Fitting a nanobody to a STAS domain

Oily side chains gain from being covered, while charged ones resist leaving water unless they find a partner. The site on this STAS domain-containing protein from Actinomycetota has both kinds, spread over helices and loops, so a binder must satisfy them together.

Target: MNVIESAIGGVPLVVVEGDLDYSSKQEARDAVGEIFQGPFPPTSLLFDLTDCTFLDSGGLGVLLYALAQLPDHGWLGIIGASAGTNRVLTYTGFLDHERVRFFSSRSDAAATLAREKKLLQTRDRERMK

Starting nanobody: QVQLVESGGGSVQAGGSLRLSCAASGVTGSIGFMGWFRQAPGKQREFVAAIDWSYGDTYYADSVKGRFTITRDNAKNTMYLQMDSLKPEDTAVYYCNALVGDGSRDEAVYWGQGTQVTVSS

The two are predicted to dock like this:
């Protein structure tokens, strides 16, 4: 599993390649922990699962750990959930989690976050009249 | 043969409390997740709460957050749902489920038979 320090719309991005499961969960959990131990822990975090070949409940536990590290107003974004990863997400109810957002692609995430940033900037300019 | 048995359902007045239990028997592999879902008459089954069995992390549907608490007893393979400040809208059949590994990459999904919770105004 690779942790890539990248960003989409100012939100840090973790890229998962291969399996995120019981056998890889500790390595993945440690990598997430390192992100939050830095001097500027993020308020929101993206996981790109596009190249994730297998996700089970062990792997979902890593996503929950990441979400637990985020502040209450923060969110966890999931990019590229597949039919293979959707089984565990469905039967655990993770698809309905209020602080979890789903994006079909990095492009979808980037476009969505850019629109939200513009809306906030417009509201800030109106407030500063 | 994994079997899940819910208990603790019943009738209470609004503002009351109930505690549900879900006991898993016949587990030869490892429990990955357990959770609660509910279904009111004429509605689709909806998520209520879940717990990661390894790390104990929990999460809740918006409608129950702050009122319901999920806990576990690893030694008994039993999950609990403490339901406080109950509302008539919480009236439903409550189902537990579990994702259980058997040493293969696939996890099996098991469901209980359900227990009725009725909250009168």
């Amino acid at each position: 599993m690779n942790v890539i320090e990248s960003a989409i719309g100012g939100v840090p991005l973790v890229v998962v390649e291969g399996d995120l499961d019981y056998s890889s969960k500790q390595e993945a959990r440690d990598a997430v922990g390192e992100i939050f131990q830095g001097p500027f822990p993020p308020t929101s975090l993206l996981f790109d699962l596009t190249d994730c070949t297998f996700l089970d409940s062990g792997g979902l536990g890593v996503l929950l750990y990441a979400l637990a590290q985020l502040p209450d107003h923060g969110w966890l974004g999931i990019i590229g959930a597949s039919a293979g990863t959707n089984r565990v997400l469905t039967y655990t109810g993770f698809l309905d989690h209020e602080r979890v957002r789903f994006f079909s692609s990095r492009s979808d995430a980037a476009a969505t976050l850019a629109r939200e940033k513009k809306l906030l900037q417009t509201r800030d300019r109106e407030r500063m009249k | 043969q994994v079997q899940l048995v819910e208990s603790g359902g019943g009738s209470v007045q609004a503002g009351g409390s109930l505690r549900l239990s879900c006991a898993a028997s016949g587990v030869t592999g490892s429990i990955g997740f357990m959770g609660w879902f509910r279904q009111a008459p004429g509605k689709q089954r909806e998520f209520v709460a879940a717990i990661d069995w390894s790390y104990g992390d929990t999460y809740y549907a918006d409608s129950v957050k702050g009122r319901f608490t999920i806990t576990r007893d690893n030694a008994k393979n039993t999950m609990y749902l403490q339901m406080d400040s109950l509302k008539p809208e919480d009236t439903a059949v409550y189902y537990c489920n579990a994702l259980v590994g058997d040493g293969s990459r696939d996890e099996a999904v098991y469901w209980g038979q359900g227990t009725q919770v009725t909250v009168s105004s």

Numbering runs sequentially along each chain and follows no antibody scheme. Every structure and outcome here is a computed prediction, with no affinity measurement behind it. Each round makes one or more swaps in the running best, initially the starting nanobody, and is compared with it.

Round 1. What happens with F33L in CDR1, D52E in CDR2 and E107Q in CDR3?

Prediction: This is expected to be a much stronger binder, and it becomes the running best. Binder L33 still covers target S57 and L60, lets go of L64 and adds a backbone hydrogen bond to S57. The longer binder E52 forms a salt bridge with target K25. Binder Q107 trades hydrogen bonds to target S57 and R87 for one to the L55 backbone, and rests against target F54 and D56, where a neutral amide may suit better than an acid. The pose also shifts, pairing framework R45 with target D96. No single swap can take the credit.

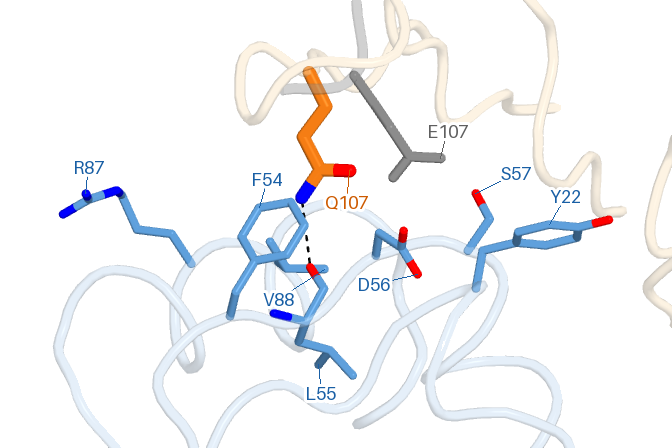
E107Q near target F54, L55, D56, S57 and R87, with the old side chain gray, the new one orange and target residues blue. Each close-up shows one of several predicted models, with close polar atoms joined by dashes; some don't hold up in repeat predictions, and the text doesn't count them.

Round 2. How do A50T and D57F in CDR2 fare together with S104T in CDR3?

Prediction: The design scores far below the running best. Binder position 50 only grazes target L64 either way, and 104 has no lasting contact. Binder F57 gives up the aspartate's salt bridge to target R29 and finds no replacement, while binder E52 loses target K25. The lost charge pairs are plausible causes, though the swaps are not separated.

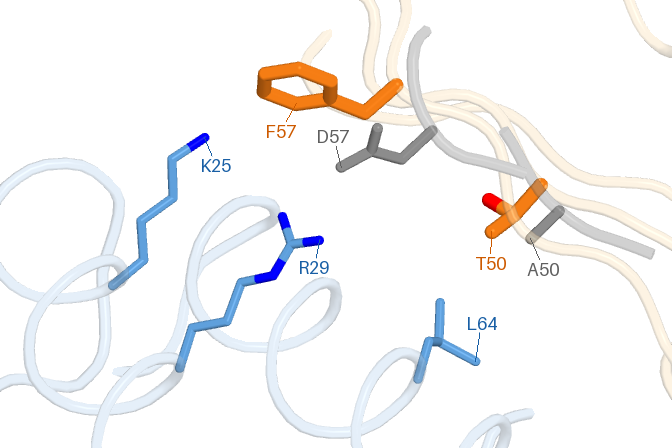
D57F and A50T with target K25, R29 and L64.

Round 3. What comes of combining L33I, Y55E and R105G, one in each CDR?

Prediction: The result is a much poorer predicted binder. Binder I33 keeps target S57 but loses L60. Binder E55 leaves target Y22 to pair with K25, which binder E52 releases. Binder G105, with no side chain, loses the salt bridge to target D19 and most of its contact with F54. This round alone cannot assign the blame.

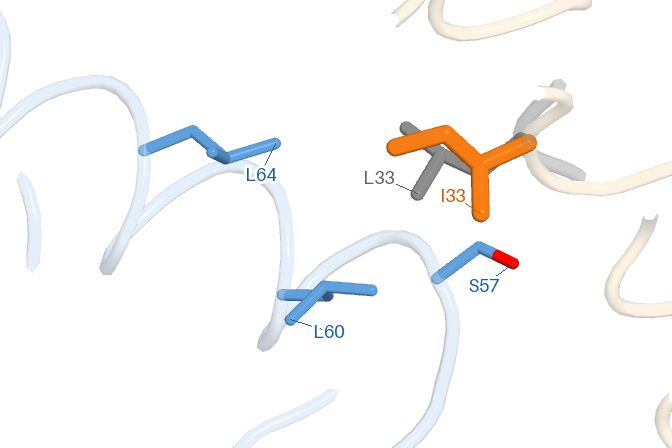
L33I beside target S57, L60 and L64.

Round 4. What does D57G do in CDR2?

Prediction: It is computed to be strongly unfavorable. The salt bridge to target R29 disappears, along with hydrogen bonds from binder L33 to target S57 and from binder Y59 to the target G61 backbone. Glycine adds no bulk, so the missing carboxylate is a likely cause, perhaps helped by a looser loop.

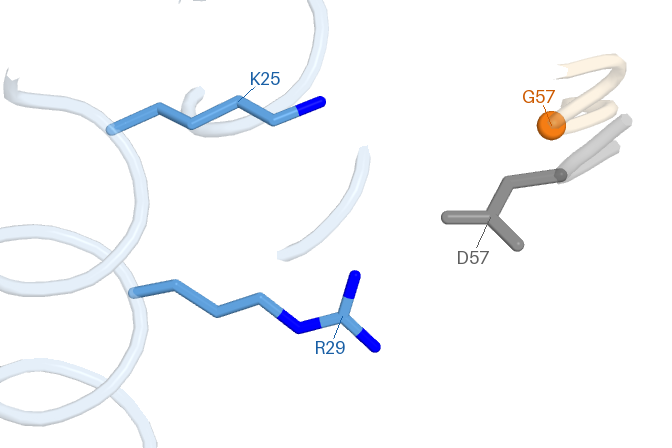
D57G with target K25 and R29.

Round 5. How does the design respond to L99F in CDR3?

Prediction: It is expected to be a far weaker binder. Binder L99 lies against target S57 and T92, and the ring extends that contact to target D56, L60 and V88. Other binder residues pick up target F94, but binder L33 loses its backbone hydrogen bond and R45 its salt bridge to target D96. The ring may be forcing a rearrangement that costs more than it gains.

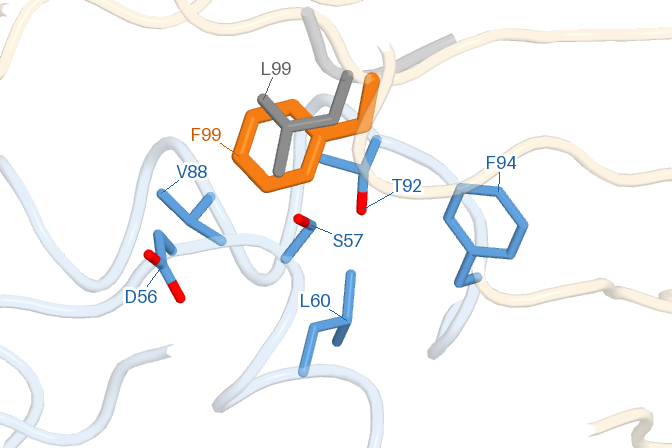
L99F among target D56, S57, L60, V88, T92 and F94.

Round 6. What follows from D57L in CDR2?

Prediction: The predicted effect is strongly negative. Leucine only brushes target K25 and R29, and the same hydrogen bonds fail as with glycine. Leucine is close to aspartate in size, so the failures at binder position 57 together point to a need for negative charge opposite target R29.

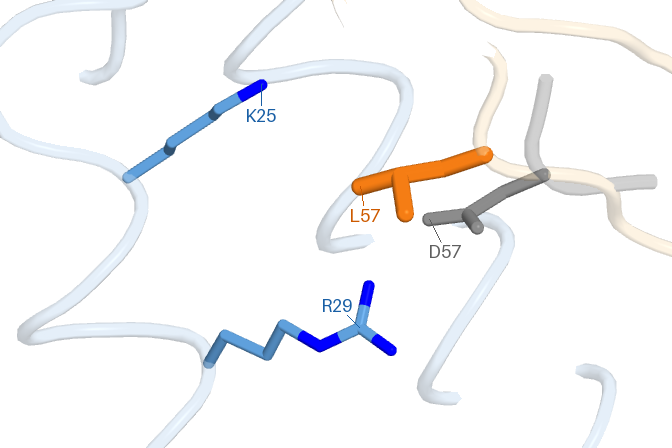
D57L with target K25 and R29.

Round 7. What does Y55E in CDR2 do by itself?

Prediction: It gives a better predicted binder and becomes the running best. Binder position 55 exchanges packing on target Y22 for a salt bridge with target K25, suggesting that charge pairing is worth more here than aromatic contact. The loss in round 3 therefore probably came from L33I, R105G or the combination.

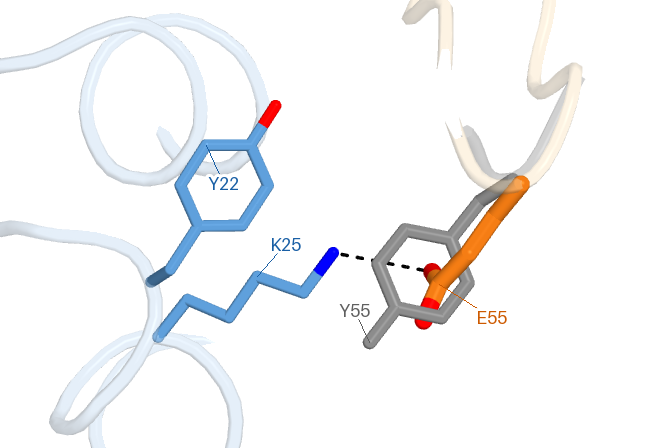
Y55E beside target Y22 and K25.

Round 8. How does L99H fare in CDR3?

Prediction: It scores far below the running best. Histidine keeps target S57 and T92 but loses D56. Binder Q107 gains a hydrogen bond to target S57 while binder L33 loses its own, and framework F47 leaves target H97. A flat, polar ring seems a poor stand-in for leucine's branched hydrocarbon.

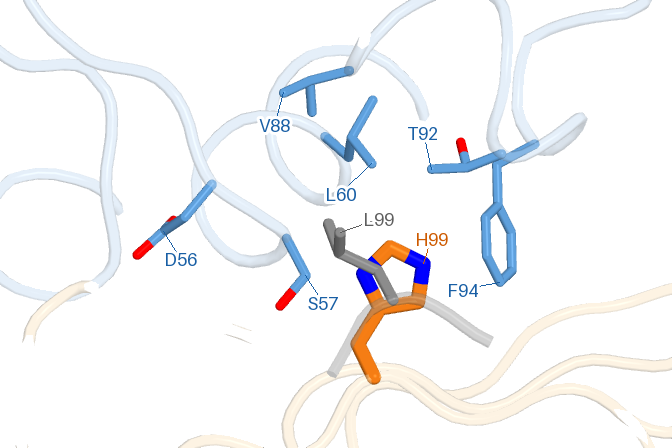
L99H among target D56, S57, L60, V88, T92 and F94.

Round 9. What happens when E52D restores the starting residue in CDR2?

Prediction: The predicted effect is about neutral, and the running best keeps E52. In this comparison the glutamate only skims target Y22, whereas aspartate packs against it and forms a hydrogen bond. The extra contact brings no clear gain, and either acid appears acceptable.

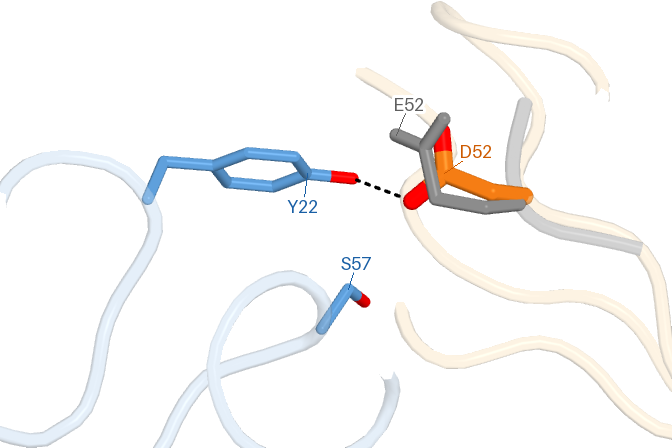
E52D near target Y22 and S57.

Round 10. What is the effect of S54D in CDR2?

Prediction: The swap is computed to be favorable and joins the running best. Binder S54 has only a glancing contact with target Y22, and D54 has no persistent partner, so contacts do not explain the gain. Extra negative charge on the loop facing target K25 and R29 is one possibility.

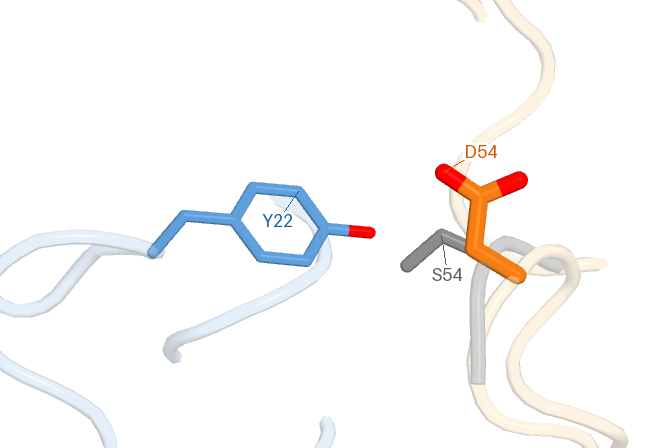
S54D near target Y22.

Round 11. What does L33D do in CDR1?

Prediction: It makes a far poorer predicted binder. In the running best, binder L33 covers target L60 and L64 and makes a backbone hydrogen bond to S57. With aspartate, the complex cannot be modelled reliably. Burying a carboxylate against leucines would be costly, which may be the reason.

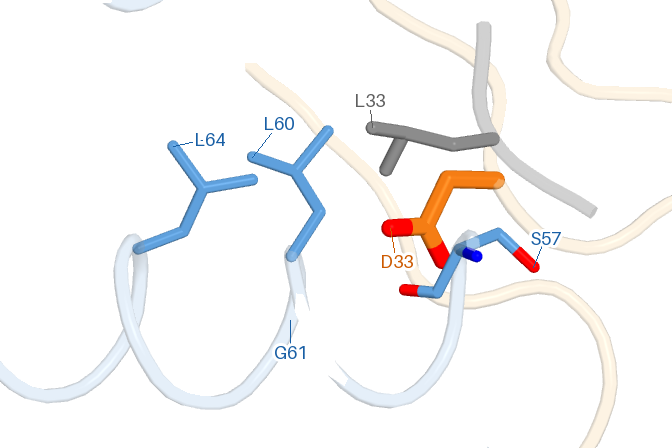
L33D with target S57, L60, G61 and L64.

Round 12. How does G32Y fare, one position earlier in CDR1?

Prediction: The design is expected to be a much weaker binder. Binder G32 lightly touches target Y22 and S57, and tyrosine leaves the placement of the nanobody uncertain. There may be no room for a ring, or the loop may need a backbone shape that glycine allows.

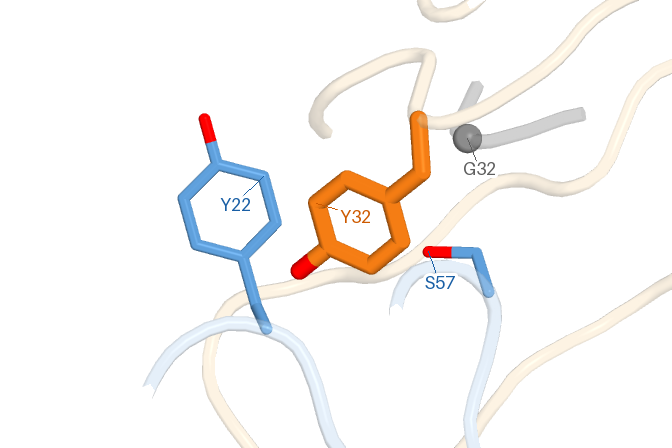
G32Y near target Y22 and S57.

Round 13. What comes of L99A in CDR3?

Prediction: The predicted effect is large and negative. Alanine loses target D56 and T92 and scarcely reaches S57. As with phenylalanine, other binder residues move onto target F94, while L33's hydrogen bond and R45's salt bridge go. Smaller, larger and more polar residues all fall short, suggesting that leucine's particular shape helps hold the pose.

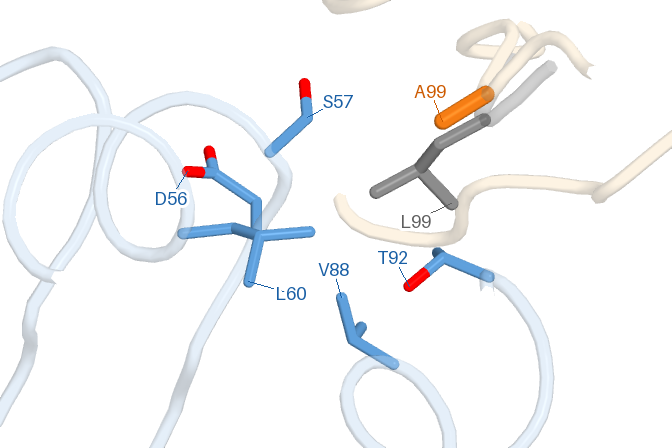
L99A among target D56, S57, L60, V88 and T92.

Round 14. What happens with N97V, at the base of CDR3?

Prediction: It scores below the running best. Binder N97 hydrogen bonds to the target T92 backbone, which valine's side chain cannot do. Binder E52 gains a salt bridge to target R29, and binder Y59 and W111 add contacts, but binder L33 loses target L64 and binder L99 loses target D56. The gains apparently do not cover these losses.

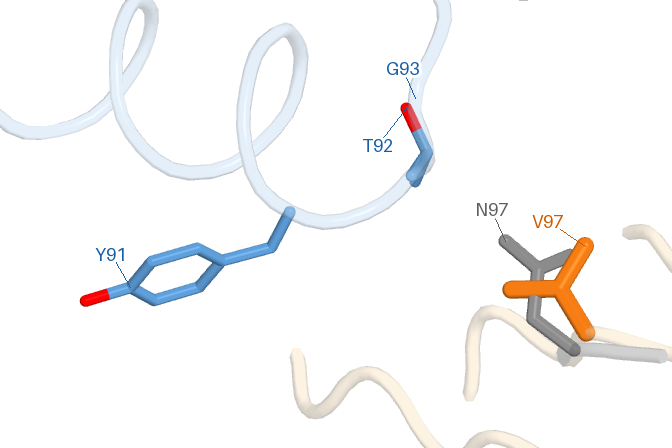
N97V beside target Y91, T92 and G93.

Round 15. How does the design respond to R105M in CDR3?

Prediction: It is computed to be strongly unfavorable. Methionine lies against target F54 as arginine does, but cannot form the salt bridge to target D19. Binder Q107 also loses target F54, and binder L99 loses target D56. The positive charge probably anchors this loop, which fits the result with R105G in round 3.

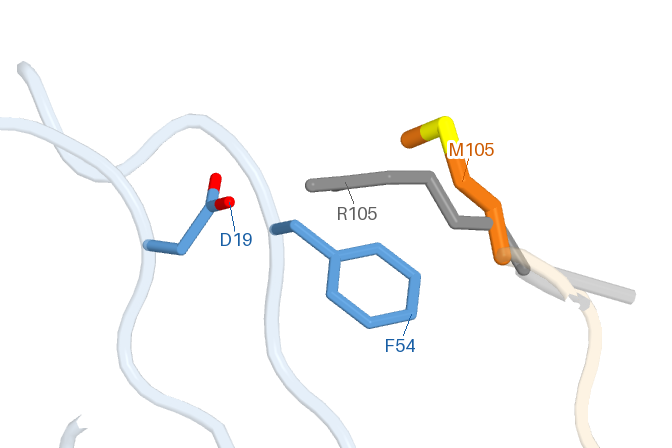
R105M with target D19 and F54.

Round 16. What does L33E in CDR1 do together with A50S and Y59R in CDR2?

Prediction: This is a much poorer predicted binder. No dependable pose emerges, so the new contacts are unknown. Binder L33 covers target L60 and L64, A50 grazes target L64, and Y59 lies on target L64 and Y65. All the swaps bring polarity to this oily surface. L33E recalls L33D, but its share cannot be isolated.

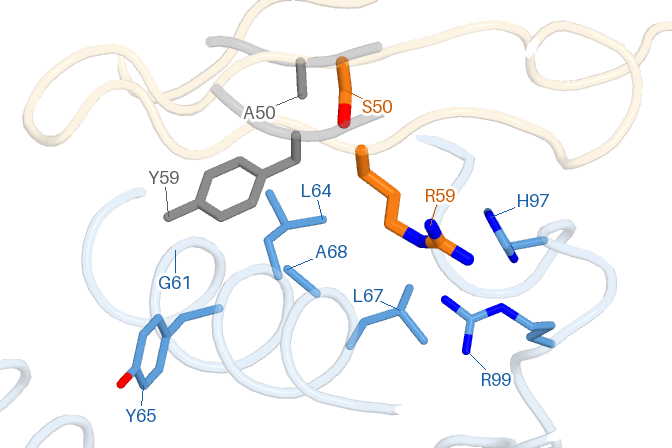
Y59R and A50S near target G61, L64, Y65 and A68.

Round 17. What is the effect of V109Y in CDR3?

Prediction: The design scores far below the running best. Tyrosine keeps valine's contacts with target Y91 and T92 and adds V88, while binder L99 loses target D56. These small differences hardly explain so large a drop, though the ring may crowd the loop.

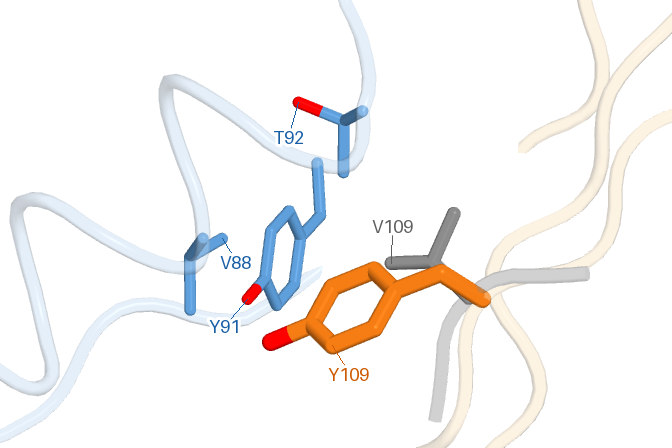
V109Y against target V88, Y91 and T92.

The best design overall comes from round 10 and carries F33L, D52E, S54D, Y55E and E107Q. It is expected to be a much stronger binder than the start, and its interface is modelled with confidence.

Final nanobody: QVQLVESGGGSVQAGGSLRLSCAASGVTGSIGLMGWFRQAPGKQREFVAAIEWDEGDTYYADSVKGRFTITRDNAKNTMYLQMDSLKPEDTAVYYCNALVGDGSRDQAVYWGQGTQVTVSS

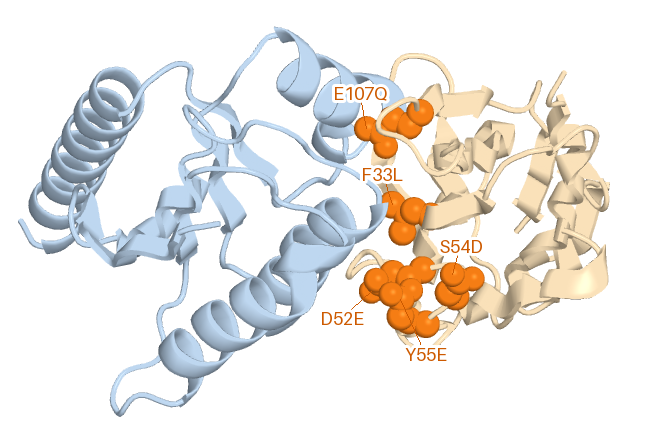
The whole final complex, with the target pale blue, the binder pale orange and side chains that differ from the start as orange spheres.

The predictions favor a close hydrophobic fit supported by matched charges. Binder L33 and Y59 cover the target's L60, L64 and Y65 patch, while binder L99 and V109 meet target T92 and its surroundings. Leucine is preferred at binder 99 and valine over tyrosine at 109, with glycine kept at 32.

Target K25 and R29 call for an acidic CDR2. Binder D57 pairs with R29, and in the final model binder E52 and E55 both pair with K25. Either acid serves at binder 52, and aspartate at 54 helps without a direct contact. Target D19 calls for a positive partner, supplied by binder R105. Neutral amides at binder 97 and 107 hydrogen bond to the target backbone at T92 and L55, and framework R45 pairs with target D96, although neither 107 nor 45 is tested alone.

The predictions argue against an acid at binder 33, loss of charge at 57 or 105, loss of the hydrogen bond at 97, and rings at 32, 99 or 109, even where a ring touches more of the target.